# Fitting a minibinder to a rhodanese-like protein

An arginine on a loop of the target met both a strand and a helix of our starting design, a 79-residue minibinder. That target was a rhodanese-like domain-containing protein from Cylindrospermopsis. Every structure and outcome here came from computational prediction, and none was confirmed by experiment.

Target: MSNLTAEASELIARLRWGQPALTIVDLRDRPTYNHHRITGAISIPLGNLAERAKSSIHQDRQIYVYGENDMHATQGANILESAGFRNVGIISGGLPAWKTFGGPTEGFKP

Starting binder: SMSLIEYIKEEIEKFRKEGKVEGSVLITLRDKNGEVEDAGFINLKELDKSDLEFIDKLYKNYPLDGYKVEIRAMKEFFQ

Predicted complex (target, then binder):
């Protein structure tokens, strides 16, 4: 399946000015998410992604996923598409790229 | 006491009245430990079906006294 790839800078601009209706999913494990994440992302690790997304997200919602790297993000996007989600993209470069372009982050630092 | 969906609708109306229609708002649902349980970006200019369904799922999945709701304009995070 082919997924949309969004550059972090474009998505950041859309959130700031464009008013997208969307959900961001962090595919990393929960402790990693709790420590540092994209502001507004929800935690759904890869292993239960299809079930949790089906119960929480409408299949027509625009979803962007990110993981430890783009391969991990692509795995998650493919899972979501196979589960019936129609508007799935990945955030290229994940949290590191998001931070590089000045995107807001949150977390619980030790 | 006000239901979660009524609170969200009132806060959205405040953003509209304040002229904050230029960006997304972020709705975040946190549990009693402060951990994020759910979140989504909502289009203030026009709440589409996807936005409305996200809000409806919060209401249906949300026990009244177990969670805290945050609504923030996305531009508040860019300085």
């Amino acid at each position: 399946m082919s997924n949309l790839t969004a550059e972090a800078s474009e998505l950041i601009a859309r959130l700031r000015w464009g008013q997208p209706a969307l959900t961001i999913v962090d595919l990393r494990d929960r402790p990693t998410y709790n420590h540092h994440r994209i502001t507004g992302a929800i935690s759904i690790p890869l292993g239960n992604l299809a079930e949790r997304a089906k119960s929480s997200i409408h299949q027509d919602r625009q979803i962007y996923v990110y993981g430890e790297n783009d391969m991990h993000a692509t795995q998650g996007a493919n899972i979501l598409e196979s589960a019936g989600f129609r508007n799935v993209g990945i955030i290229s470069g994940g949290l590191p790229a998001w931070k590089t372009f000045g995107g807001p982050t949150e977390g619980f630092k030790p | 006491s006000m239901s979660l969906i009524e609170y969200i609708k009132e806060e959205i109306e405040k953003f509209r009245k304040e002229g904050k229609v230029e960006g997304s708002v972020l709705i975040t649902l946190r549990d009693k430990n402060g951990e994020v349980e759910d979140a989504g970006f909502i289009n203030l200019k026009e709440l589409d079906k996807s936005d409305l369904e996200f809000i409806d799922k919060l209401y249906k999945n949300y026990p009244l006294d177990g969670y805290k709701v945050e609504i923030r304009a996305m531009k508040e995070f860019f300085q």

The arginine was Arg61. Nearby, the binder's second strand paired with the backbone of target Leu22, while its tail lay against target Ile12, Arg16 and Pro104. Each trial was compared with the working design, the best so far.

## V21Q/V36L/K45N/S50Y

Binder Val21 and Lys45 made backbone hydrogen bonds to target Gln19, Val36 met target Arg30 and Tyr33, and Ser50 bonded to target Arg61. Replacing them ranked far worse. The Gln19 contacts vanished, Leu36 only grazed the target, and Tyr50 lay against target Asp60. Lost hydrogen bonds probably contributed.

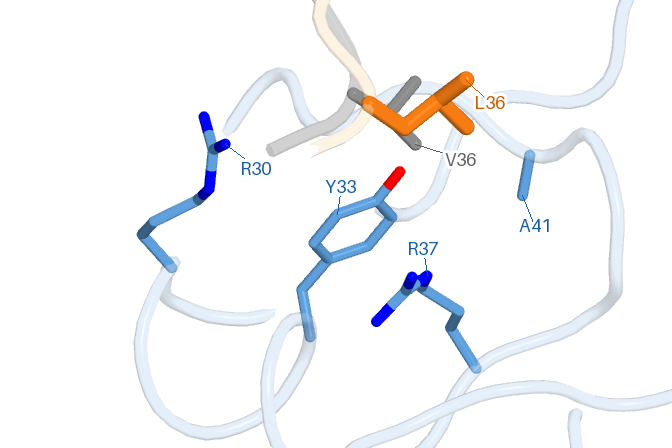
V36L beside target Arg30 and Tyr33, with the old side chain gray, the new one orange and the target blue. In every panel, a dashed line is a polar contact in that particular model; a bond that most other predictions lack is treated as absent in the text.

## F77Y

Phe77, in the binder's tail, rested on target Thr39 and Pro104. Tyrosine was predicted to improve binding and entered the working design. It kept only Pro104, while binder Ser24 gained hydrogen bonds to the backbone of target Leu15 and Gly18. The benefit may therefore have been indirect.

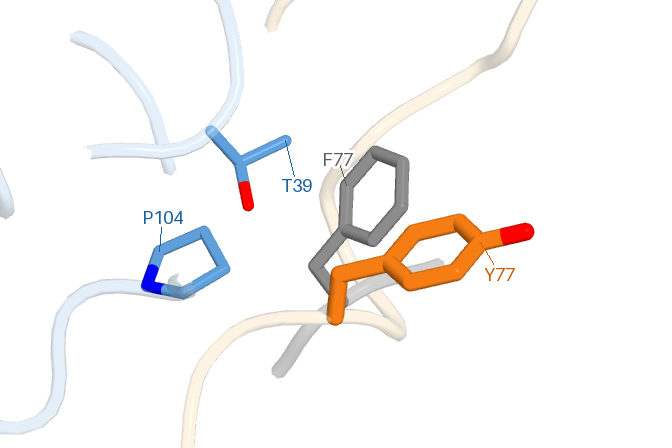
F77Y with target Thr39 and Pro104.

## F41H

Binder Phe41, on the second strand, touched target Leu15, Leu22, Ile24 and Gly40, and its backbone bonded to Leu22 and Arg61. Histidine ranked worse. The backbone bonds survived, but the smaller, more polar ring lost Ile24 and Gly40, and binder Arg72 lost its salt bridge to target Glu106. Either loss could have mattered.

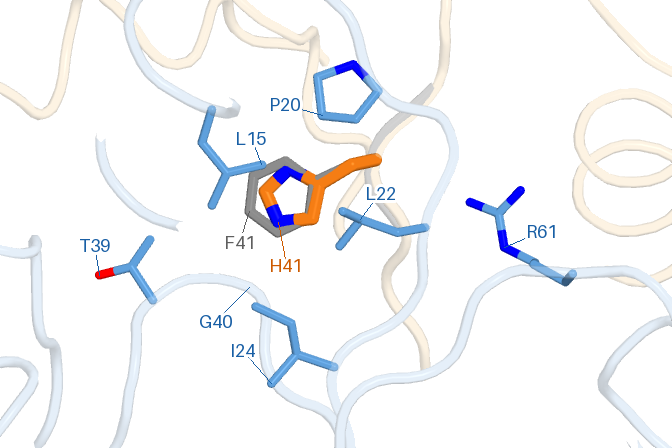
F41H among target Leu15, Leu22 and Ile24.

## F41M

This trial put flexible methionine into the same hydrophobic patch. It scored below the working design. Met41 retained target Leu15, Leu22 and Ile24 but missed Gly40, and binder Ser24 lost contacts with Leu15. Hydrophobic character alone was apparently insufficient.

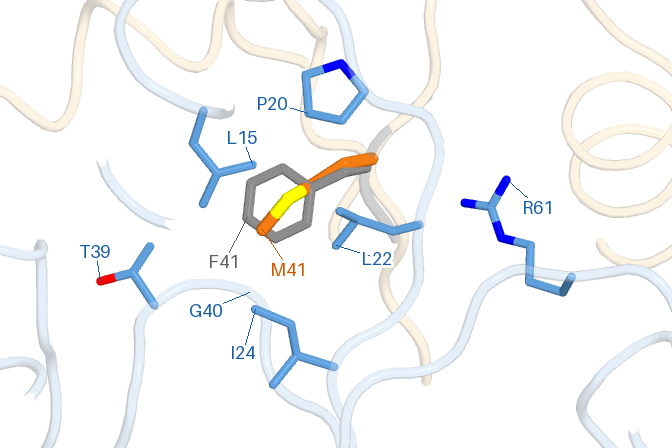
F41M among target Leu15, Ile24 and Gly40.

## L26V/K57T/F78Y/Q79M

Binder Leu26 covered target Thr39 and Gly40, and Lys57 bonded to target Ser55 and Ser56. In the tail, Phe78 touched target Ile12, Leu15, Arg16 and Pro104, and Gln79 bonded to target Arg16 and Gly102. The set was predicted to be very damaging. Val26 hardly reached the target, Tyr78 lost Leu15, and the hydrogen bonds at 57 and 79 disappeared, suggesting a cumulative cost.

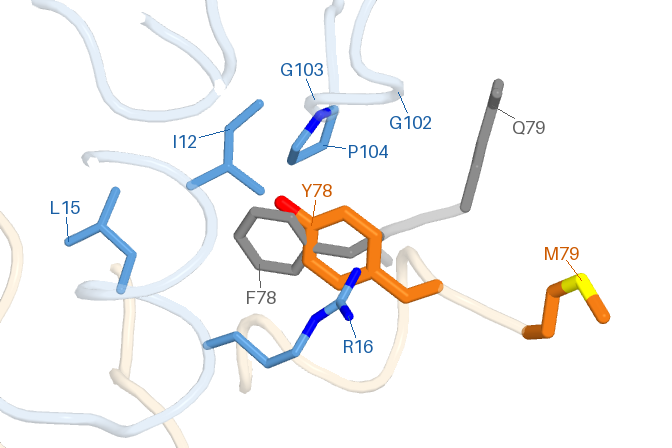
F78Y/Q79M near target Arg16, Gly102 and Pro104.

## L44V/R72N/K75Y/F78A

Besides the binder's Phe78 ring, this trial replaced Leu44, bonded to target Gln19; Arg72, paired with target Glu106; and Lys75, lying on target Trp17. The variant scored far below the working design. No new residue held a firm contact, so losing the ring and the salt bridge plausibly hurt.

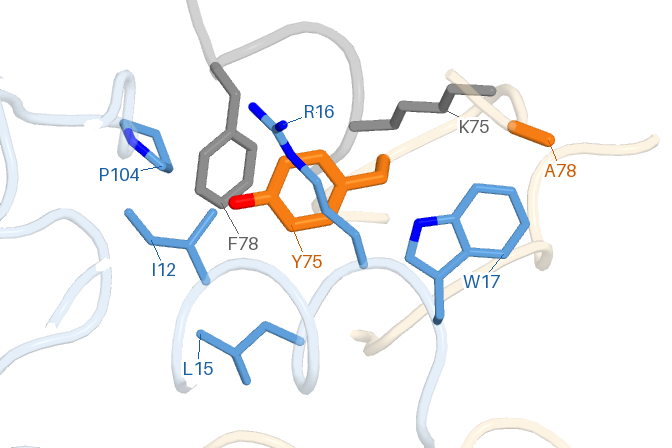
K75Y/F78A near target Arg16, Trp17 and Pro104, with the old binder laid onto the new pose.

## G23V/L26T/F41L/Q79L

Binder Gly23 skimmed target Leu15 through Gln19, Leu26 and Phe41 shared target Gly40, and Gln79 held target Gly102. These replacements were predicted to impair binding severely. The binder could not be placed reliably, leaving the cause unresolved.

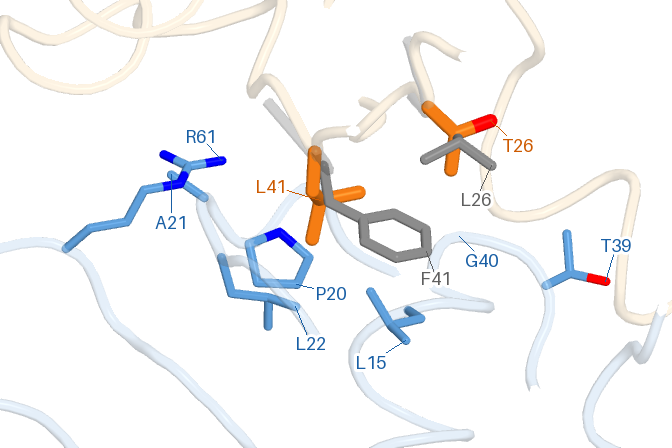
L26T/F41L near target Leu22, Thr39 and Gly40, with the variant laid onto the earlier pose.

## V36M/A39Y/E53L/Q79Y

Binder Val36, Ala39, Glu53 and Gln79 met target Arg30, Gly40, His58 and Gly102, respectively. The combination ranked far worse and gave no trustworthy arrangement. Tyrosine in alanine's small space might have crowded the strand, but that was conjecture.

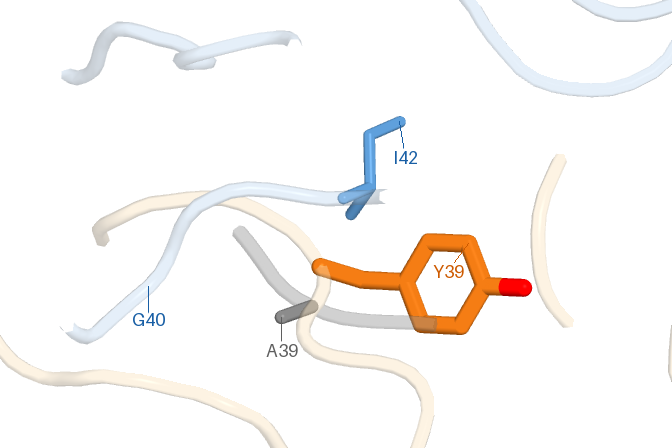
A39Y with target Gly40 and Ile42.

## E35Q/F41W/K75L/F78Y

Binder Glu35 formed a salt bridge with target Arg30, Lys75 touched target Trp17, and both phenylalanines touched target Leu15. The replacements were predicted to be damaging. Gln35 hydrogen-bonded to Arg30 instead, Trp41 lost target Ile24 and Gly40, and Tyr78 lost target Ile12, Leu15 and Pro104. The larger rings seemed to fit less well.

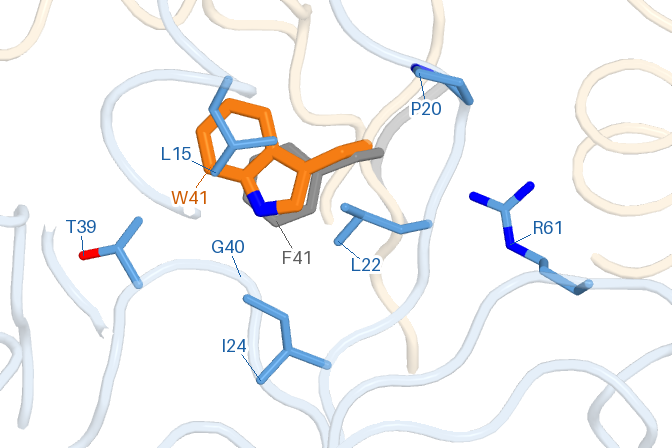
F41W among target Leu15, Leu22 and Ile24.

## I8V/D38N/F41H/K57L

Binder Ile8 had no stable target contact, Asp38 grazed target Ile42, Phe41 occupied its hydrophobic patch, and Lys57 bonded to target Ser55 and Ser56. This set ranked better and was carried forward.

Asn38 bonded to the backbone of target Ser56, and Leu57 spread across target Ser56, Ile57 and His58. His41 again lost Ile24 and Gly40. Since histidine alone had ranked worse, the new hydrogen bond and nonpolar packing may have outweighed its cost, or changed what suited that position.

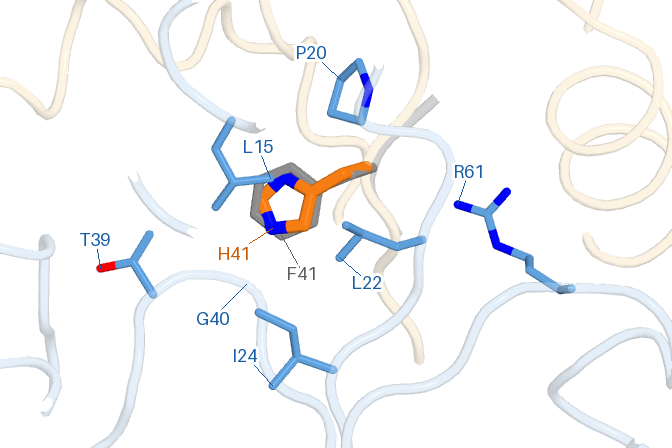
F41H with target Leu15, Leu22 and Arg61.

## I12L/I42V/K75S/E76D

Binder Ile42 brushed target Pro20 and Arg61, while the other replaced residues had no lasting target contact. The variant scored above the working design and took its place. The new side chains hardly engaged the target either, but binder Leu26 regained target Thr39, and binder Arg72 regained target Glu106. The contacts did not explain how.

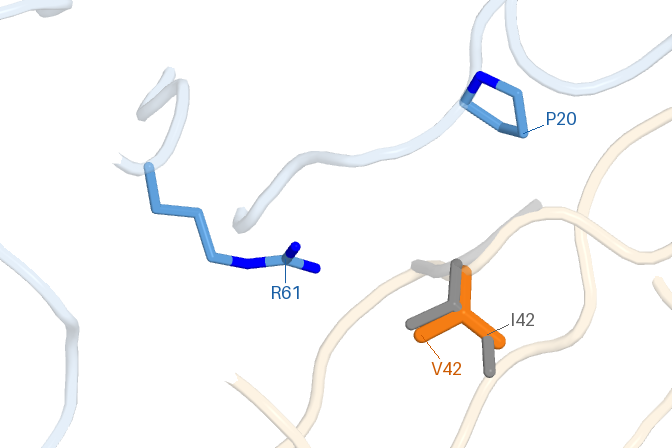
I42V near target Pro20 and Arg61.

## N38P/H41F/D48S/L57V

Binder Asn38 and Leu57 shared target Ser56, His41 lay on target Leu15 and Leu22, and Asp48 skimmed target Ala21. The set was predicted to impair binding. Phe41 recovered its earlier packing and Val57 kept leucine's partners, but Pro38 lost the Ser56 bond, and the preceding loop released target Arg30. Proline, which suits strands poorly, was a plausible cause.

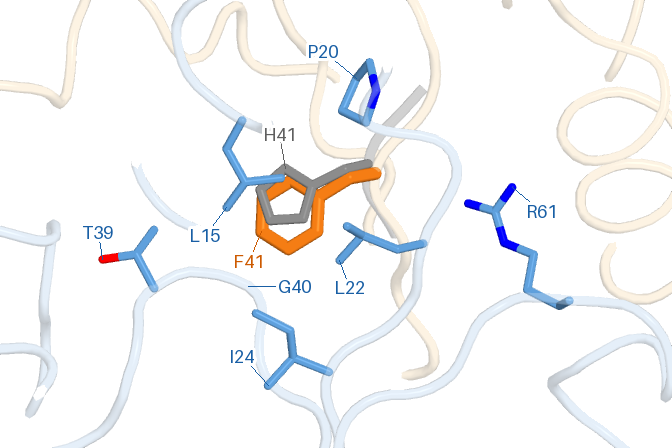
H41F among target Leu22, Ile24 and Gly40.

## S24E/S50M/N61Y/F78E

Binder Ser24, Ser50 and Asn61 hydrogen-bonded to target Leu15, Arg61 and Ser55, respectively, while Phe78 sat between target Ile12 and Pro104. The result ranked far worse. Those hydrogen bonds went, and Glu78 kept only target Arg16, now with a salt bridge. That charge pair apparently could not repay the losses.

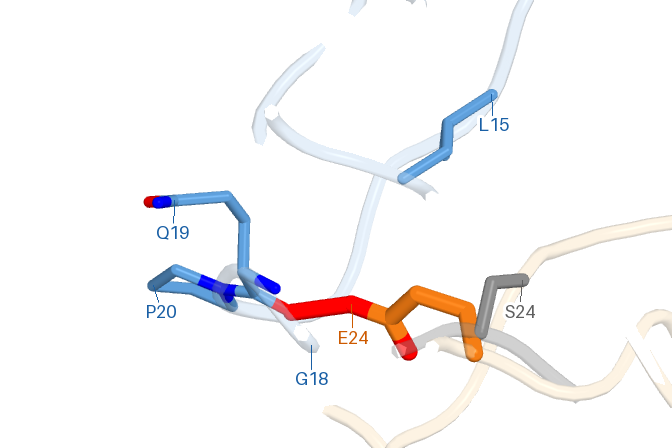
S24E beside target Leu15, Gly18 and Gln19.

## F78Y

Here binder Phe78, against target Ile12, Leu15, Arg16 and Pro104, was replaced alone. Tyrosine was predicted to be tolerated, ranking about the same, and was not kept. It held every partner except Leu15, suggesting that the ring mattered more than the added hydroxyl.

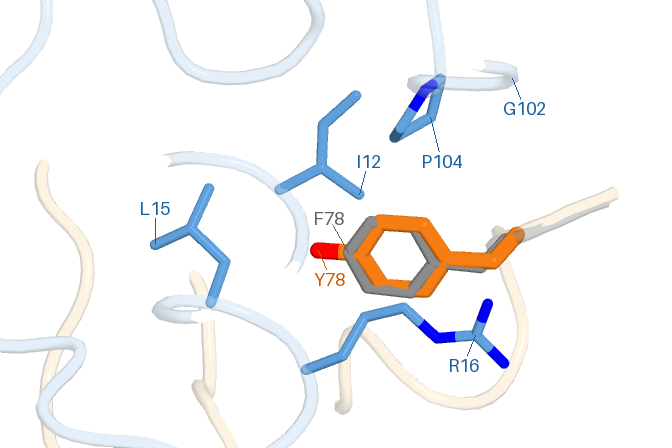
F78Y with target Ile12, Leu15, Arg16 and Pro104.

## L26H/A39K/G40Y/H41L

Binder Leu26 rested on target Thr39, binder Ala39 and Gly40 brushed target Thr23, and His41 paired with target Leu22. The variant scored far below the working design, and its placement was uncertain. Added bulk may have obstructed the strand pairing.

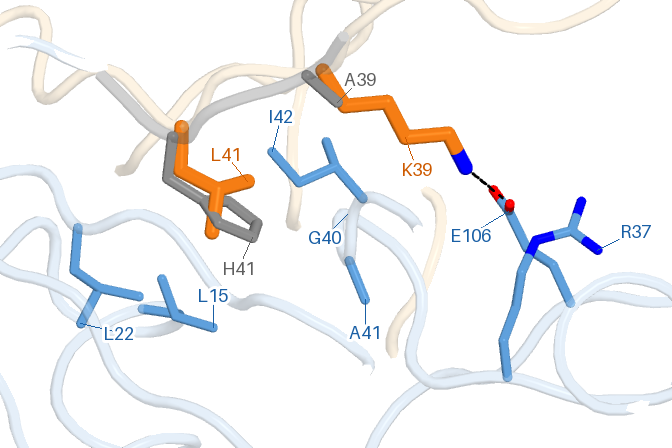
A39K/H41L near target Leu15, Leu22 and Ile42.

## S24M/N38V/S50Y/R72H

Binder Ser24, Asn38, Ser50 and Arg72 made polar links to target Leu15, Ser56, Arg61 and Glu106, respectively. Replacing them was predicted to be highly damaging. All those links disappeared, and new packing by Met24, Val38 and Tyr50 seemed a poor substitute.

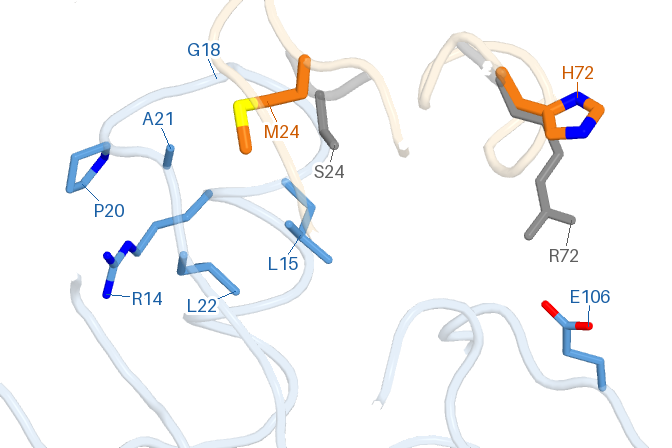
S24M/R72H near target Leu15, Ala21 and Glu106.

## D51S/E53I/N61S/F78Y

Binder Asp51 paired with target Arg61, Glu53 touched target His58, Asn61 bonded to target Ser55, and Phe78 occupied its usual patch. The variant ranked about level and was not adopted. The salt bridge and Ser55 bond faded, but Ile53 extended to target Asp60 and Arg61, perhaps compensating.

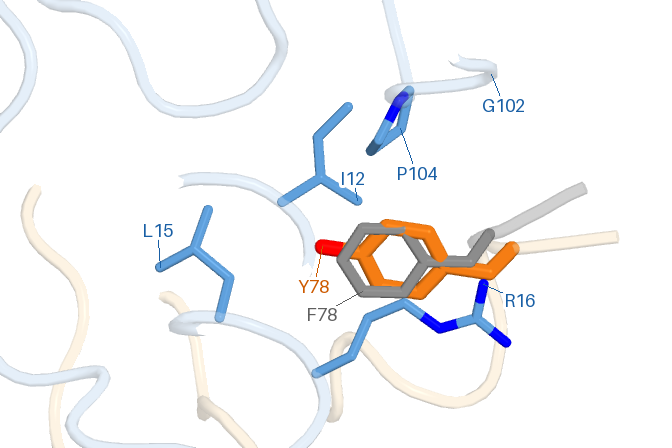
F78Y beside target Ile12, Arg16 and Pro104.

## I8V/I12L/D38N/F41H/I42V/K57L/K75S/E76D/F77Y

The best design overall carried these replacements. It ranked far better than the start, with a confidently predicted interface.

Final binder: SMSLIEYVKEELEKFRKEGKVEGSVLITLRDKNGEVENAGHVNLKELDKSDLEFIDLLYKNYPLDGYKVEIRAMSDYFQ

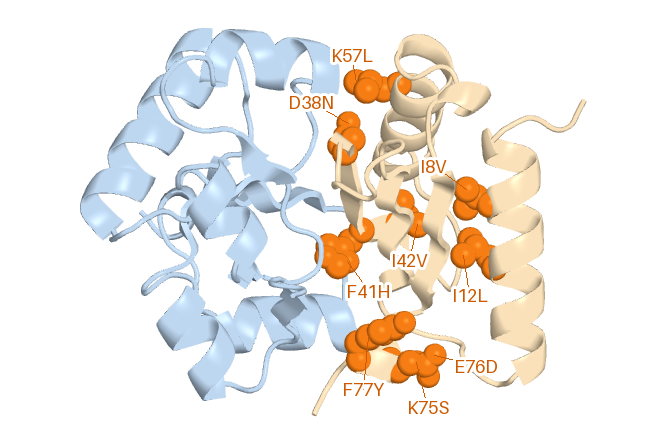
The final complex, with the target pale blue, the binder pale orange and the changed side chains as orange spheres.

So what did this target want? The predictions favored a binder strand whose position 41 bonded through its backbone to target Leu22 and Arg61. Phenylalanine beat histidine and methionine there in single replacements, although histidine served in the best combination. In the tail, they favored tyrosine at 77 and an aromatic ring at 78, both against target Pro104. Asparagine at 38 and leucine at 57, meeting target Ser56, were favored as part of a group.

The better-ranked designs also kept serines at 24 and 50, leucine at 26, and Glu35 and Arg72 opposite target Arg30 and Glu106. The changes to avoid, each inferred only from combined replacements, were bulk at 24, 39, 40 or 50, proline at 38, and loss of the ring at 78.